Target, large ribosomal subunit protein uL23 from bacteria: MKKTVFEIIRRPIVTEKSNYLSSYHNQYVFEVDKRATKTAIREAIETIFDVKVDRVNTMLVPAKQSRNLRNRQMRTRSSAYKKAIVTLAEGERIPIFEGVE

Starting nanobody, numbered sequentially like the target: EVQLVESGGGLVQPGGSLTLSCAASGSVSSIRDMAWYRQAPGKKRELVAGIFRYGFPVYADSVKGRFTISRDNAKNSVYLQMNSLRAEDTAVYYCAVVLRGDPNKVHWGQGTLVTVSS

All structures and binding effects here are computed predictions rather than measurements.

## Step 1: Val106Leu

With the starting nanobody as the reference, what does Val106Leu do in CDR3?

Result: It is predicted to bind far worse. Val106 only grazes target Pro95, and the variant cannot be placed confidently, leaving the loss unexplained. The reference changes only when a variant scores above it.

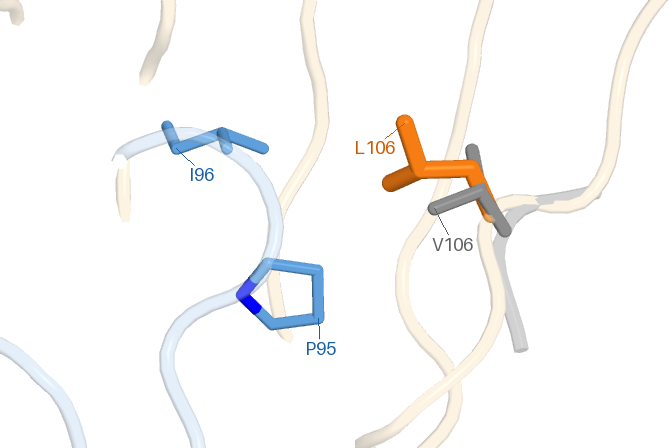
Val106Leu overlaid on the reference pose, with the old side chain gray, the new one orange, and target Pro95 and Ile96 blue. Throughout, dashed lines are the polar contacts of just the one model drawn; some don't hold up in repeat predictions, and the text doesn't count them.

## Step 2: Phe52Thr + Val98Ser

How do small polar residues fare at CDR2 position 52 and CDR3 position 98?

Result: The pair scores below the reference, without a reliable pose. Phe52 packs against target Phe49, Ile94, Ile96 and Phe97, and Val98 against target Pro95. Threonine and serine probably cover this hydrophobic surface less well.

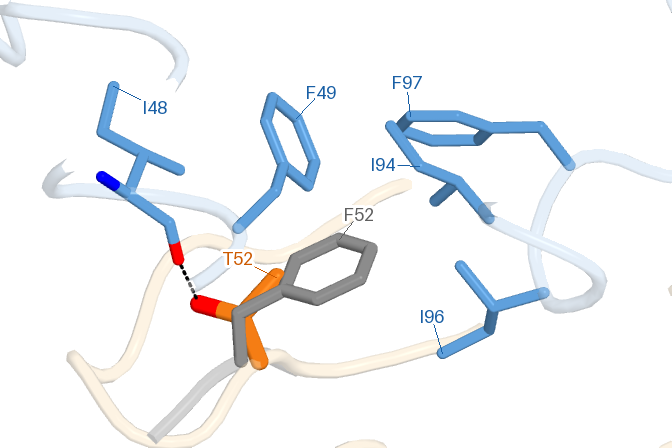
Phe52Thr beside target Phe49, Ile94, Ile96 and Phe97.

## Step 3: Arg32Lys

What follows from Arg32Lys, which keeps a positive charge in CDR1?

Result: It is predicted to destabilize the complex greatly. Arg32 rests against target Asp50 and hydrogen-bonds to the target's Arg93 backbone. The shorter lysine may not reproduce this arrangement, though its placement is uncertain.

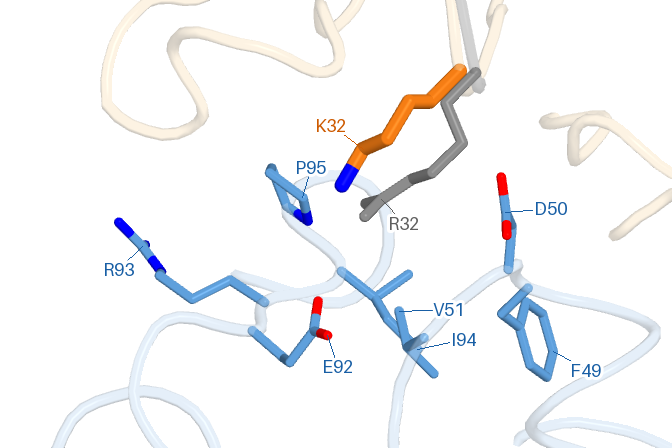
Arg32Lys overlaid on the reference pose near target Asp50 and Arg93.

## Step 4: Gly55Val

What happens when Gly55Val adds a side chain to CDR2?

Result: The variant scores far below the reference and has no dependable pose. Gly55 just brushes target Phe6. A branched valine might crowd this spot or strain the loop.

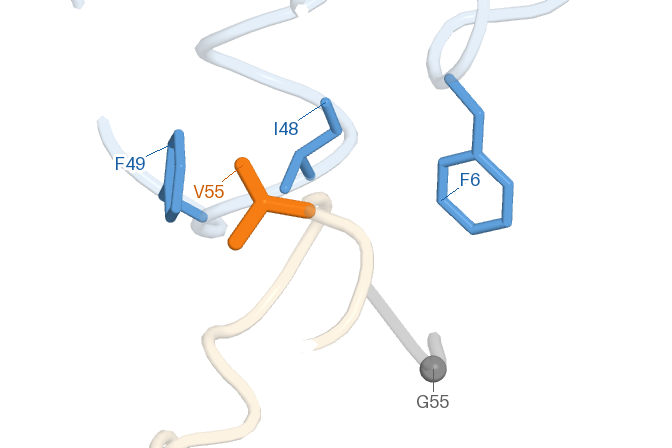
Gly55Val overlaid on the reference pose near target Phe6, Ile48 and Phe49.

## Step 5: Phe52Tyr

How does the added hydroxyl of Phe52Tyr affect the design?

Result: Predicted binding is far worse, and no convincing pose emerges. The original ring lies among hydrophobic target residues, where a hydroxyl would plausibly lose contact with water without finding a hydrogen-bond partner.

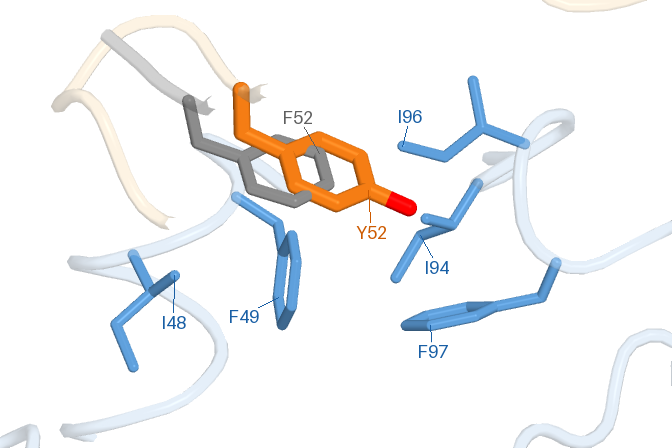
Phe52Tyr among target Phe49, Ile94, Ile96 and Phe97.

## Step 6: Phe56Leu + Arg100Ile

What do aliphatic side chains do at CDR2 position 56 and CDR3 position 100?

Result: Together they are predicted to destabilize the complex. Leu56 keeps target Phe6 and gains Pro12, but loses Ile9, Ile48 and Phe49. Ile100 gives up the salt bridge to target Asp50. Reduced packing may matter, but neither substitution is isolated.

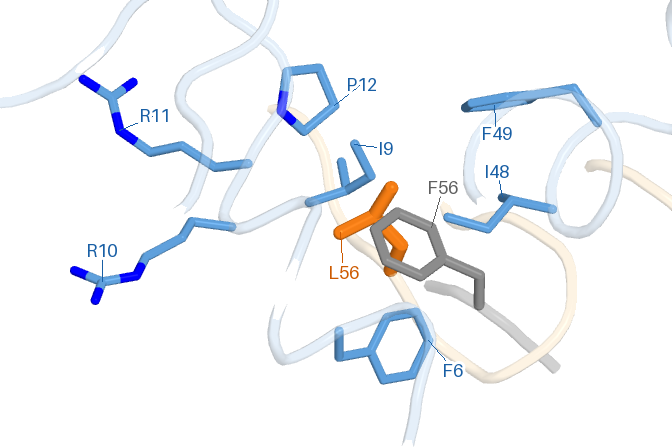
Phe56Leu with target Phe6, Ile9, Pro12, Ile48 and Phe49.

## Step 7: Arg100Tyr

What comes of exchanging charge for an aromatic ring with Arg100Tyr?

Result: This variant is predicted to bind better and becomes the reference. Tyr100 hardly contacts target Asp50, but the binder's Arg32 takes over the salt bridge and shifts its hydrogen bond from the backbone of target Arg93 to that of Phe49. The benefit may therefore be indirect.

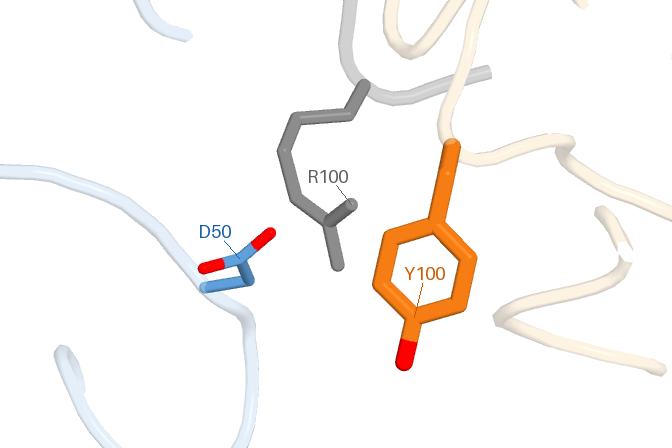
Arg100Tyr beside target Asp50.

## Step 8: Arg32Lys + Phe52Tyr

How do Arg32Lys and Phe52Tyr behave together with Tyr100 in place?

Result: They score far below the reference, with no trustworthy pose. Both Arg32's salt bridge to target Asp50 and Phe52's hydrophobic packing are at stake. Step 5 suggests that the hydroxyl could suffice to explain the loss.

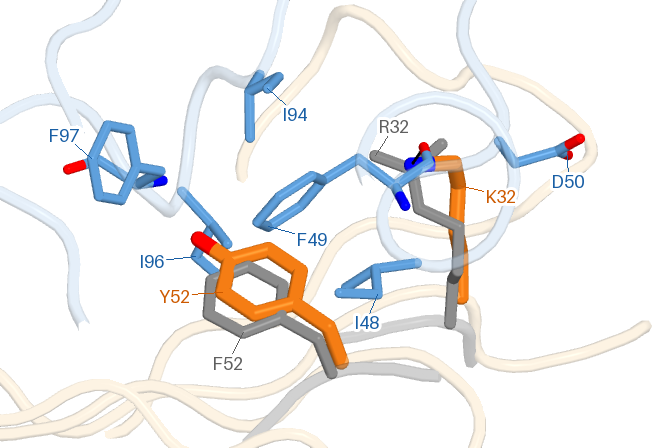
Arg32Lys + Phe52Tyr near target Phe49, Asp50, Ile96 and Phe97.

## Step 9: Arg32Lys + Val58Leu

What if Arg32Lys is paired with Val58Leu in CDR2?

Result: The pair is predicted to stabilize the complex, and both are carried forward. Lys32 keeps the bond to the target's Phe49 backbone but loses the salt bridge. Leu58 retains target Pro12 and Phe97 and also reaches Phe49, while the binder's Lys64 no longer sits near the like charge of target Arg11. Fuller packing and less repulsion may outweigh the lost bridge.

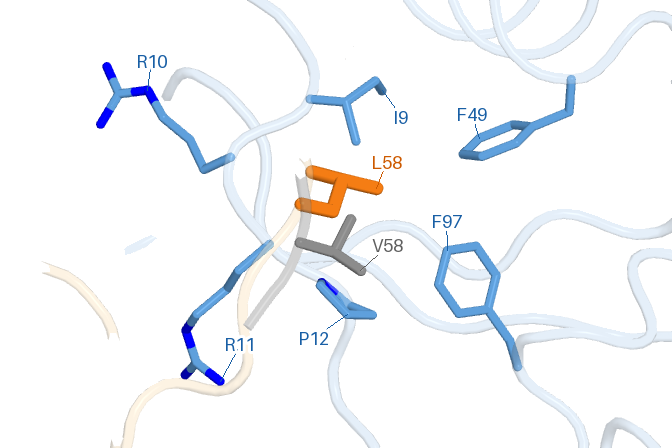
Val58Leu against target Pro12, Phe49 and Phe97.

## Step 10: Phe52Tyr + Tyr100His

How does this reference respond to Phe52Tyr with Tyr100His?

Result: The variant is predicted to bind much worse. Tyr52 keeps the same packing partners, His100 makes no lasting contact, and framework Leu47 loses target Ile96. A buried hydroxyl is again a plausible cause, though histidine may contribute.

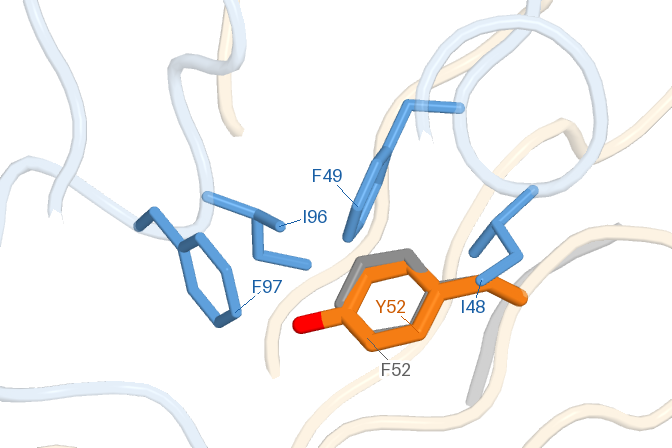
Phe52Tyr among target Ile48, Phe49, Ile96 and Phe97.

## Step 11: Val106Phe

What does the larger side chain of Val106Phe bring?

Result: It scores below the reference. Phe106 adds target Ile96 to valine's Pro95 contact. Despite some gains elsewhere, binder residues Leu47, Leu58 and Val98 lose target Phe97, Phe49 and Ile96, respectively, suggesting that the ring disturbs neighboring packing.

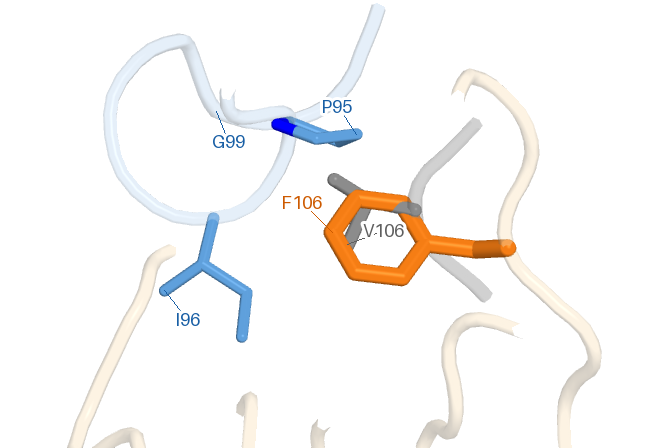
Val106Phe beside target Pro95 and Ile96.

## Step 12: Leu58Trp + Tyr100Gln

How do tryptophan at binder position 58 and glutamine at 100 compare with the reference?

Result: They are predicted to bind worse. Trp58 hydrogen-bonds to the target's Pro12 backbone and Gln100 to target Asp50. However, Trp58 trades target Phe49 for Val14, and the binder's Lys64 again approaches target Arg11. The new bonds apparently do not repay these costs.

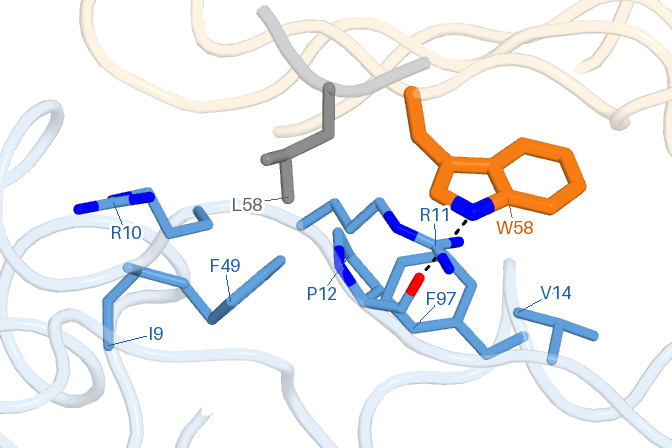
Leu58Trp with target Pro12, Val14, Phe49 and Phe97.

## Step 13: Phe56Tyr

What does a hydroxyl do on the binder's Phe56 ring?

Result: Predicted binding is about unchanged, so Phe56 stays. Tyr56 preserves packing with target Phe6 and Ile48 and bonds to the target backbone at Phe6 and Ile9. These hydrogen bonds may simply offset the cost of shedding water.

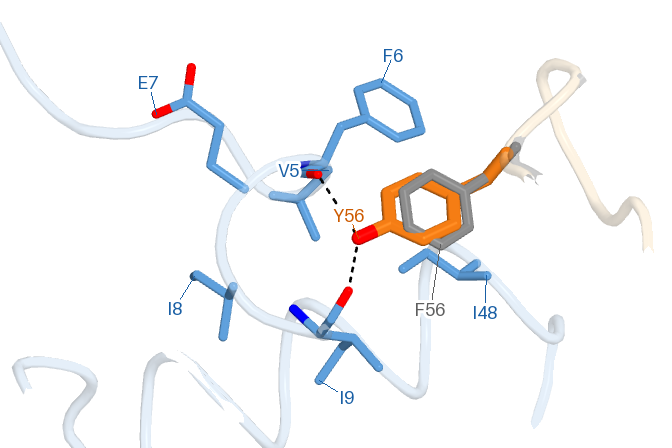
Phe56Tyr beside target Phe6, Ile9 and Ile48.

## Step 14: Lys32Arg + Phe56Ile

What happens when arginine returns to binder position 32 alongside Phe56Ile?

Result: The combination is predicted to destabilize the complex. Arg32 only skims target Phe49 and Asp50, lacking lysine's hydrogen bond. Ile56 still meets target Phe6 and Ile48, perhaps less fully than a ring. Either substitution could be responsible.

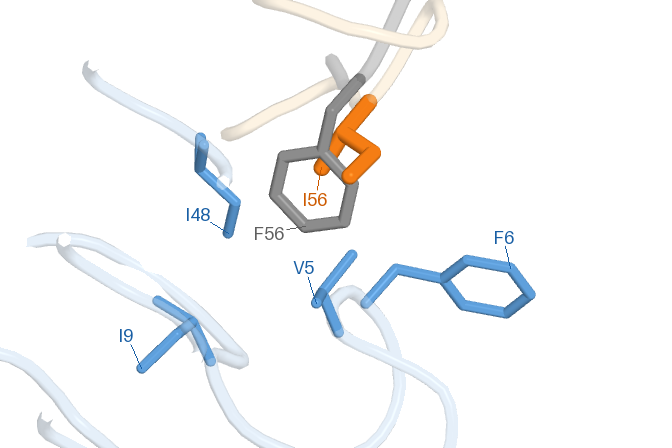
Phe56Ile beside target Phe6 and Ile48.

## Step 15: Arg53Tyr + Phe56Val

What is the effect of Arg53Tyr with Phe56Val, both in CDR2?

Result: The variant scores far below the reference. Tyr53 keeps a backbone hydrogen bond with target Ile48 but loses packing there and the salt bridge to Asp50. Val56 exchanges target Phe6 for Val5. Lost charge pairing and aromatic packing may both count.

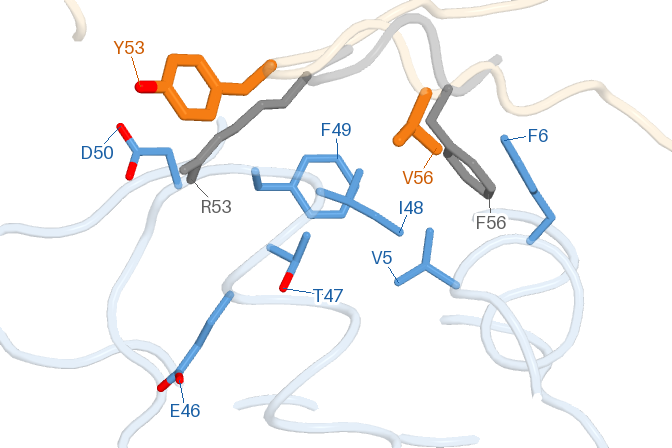
Arg53Tyr + Phe56Val near target Val5, Phe6, Ile48 and Asp50.

## Step 16: Gly55Asn + Val106Leu

How does Gly55Asn fare in combination with Val106Leu?

Result: The pair scores above the reference and replaces it. Like glycine, Asn55 makes no persistent target contact. Leu106 covers target Ile96 as well as Pro95, and the binder's Leu58 gains target Ile9. Added packing may help, but Val106Leu alone scores far lower in step 1, so its effect seems to depend on Asn55 or the intervening substitutions.

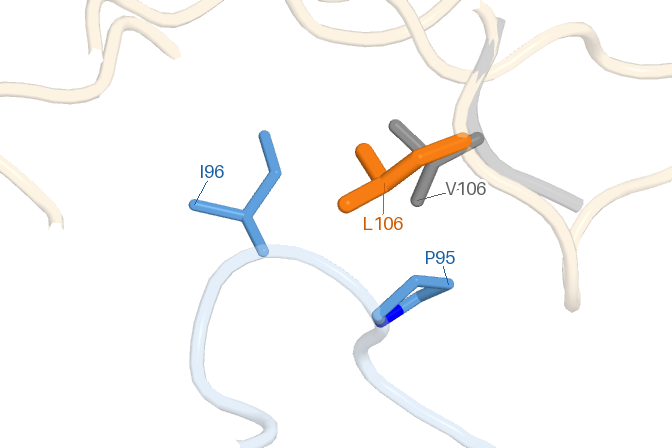
Val106Leu against target Pro95 and Ile96.

## Step 17: Ser30Asn + Arg53Lys

What do Ser30Asn in CDR1 and Arg53Lys change?

Result: The variant scores about level with the reference and is not kept. Neither serine nor asparagine steadily engages the target. Lys53 loses a hydrogen bond to the target's Thr47 backbone but retains the Asp50 salt bridge, suggesting that charge matters more here.

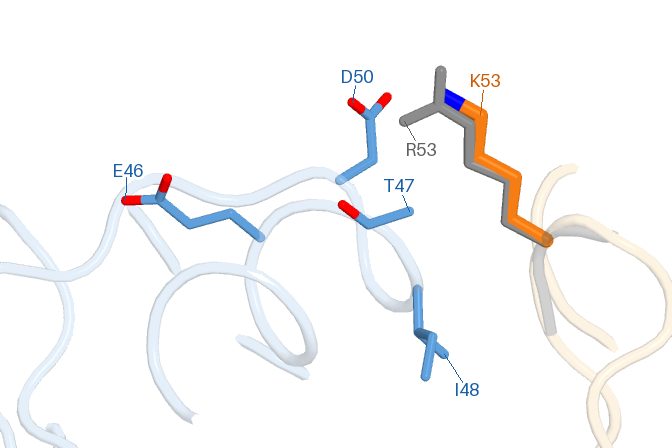
Arg53Lys beside target Thr47, Ile48 and Asp50.

## What the predictions favor

The best design in this series carries Arg32Lys + Gly55Asn + Val58Leu + Arg100Tyr + Val106Leu and is predicted to bind far better than the start.

Its sequence: EVQLVESGGGLVQPGGSLTLSCAASGSVSSIKDMAWYRQAPGKKRELVAGIFRYNFPLYADSVKGRFTISRDNAKNSVYLQMNSLRAEDTAVYYCAVVLYGDPNKLHWGQGTLVTVSS

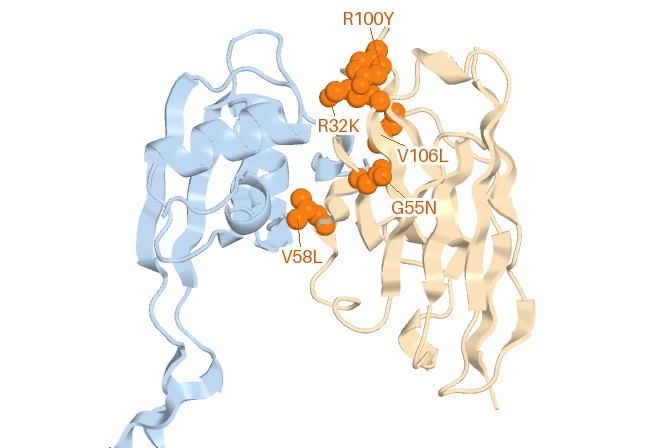
The final complex, with the target pale blue, the binder pale orange, and side chains that differ from the start as orange spheres.

The predictions favor closely fitted hydrophobic contacts. Binder position 52 prefers phenylalanine against target Ile48, Phe49, Ile96 and Phe97. Position 56 accepts phenylalanine or tyrosine against target Phe6 and Ile48. Leucine appears suitable at 58, by target Pro12 and Phe49, and at 106, over target Pro95 and Ile96, although both arrive in paired substitutions.

Among polar contacts, the models favor a positive residue at binder position 53 facing target Asp50, and a hydrogen bond from position 32 to the target's Phe49 backbone. Position 100 needs no salt bridge of its own.

They disfavor tyrosine at binder position 52, valine at 55 and phenylalanine at 106. On paired evidence only, they also discourage small polar residues at 52 and 98, aliphatic residues at 56 and tryptophan at 58. Lys32 and Leu106 score poorly as single changes to the start yet appear in the best design, so each substitution must be judged in its context.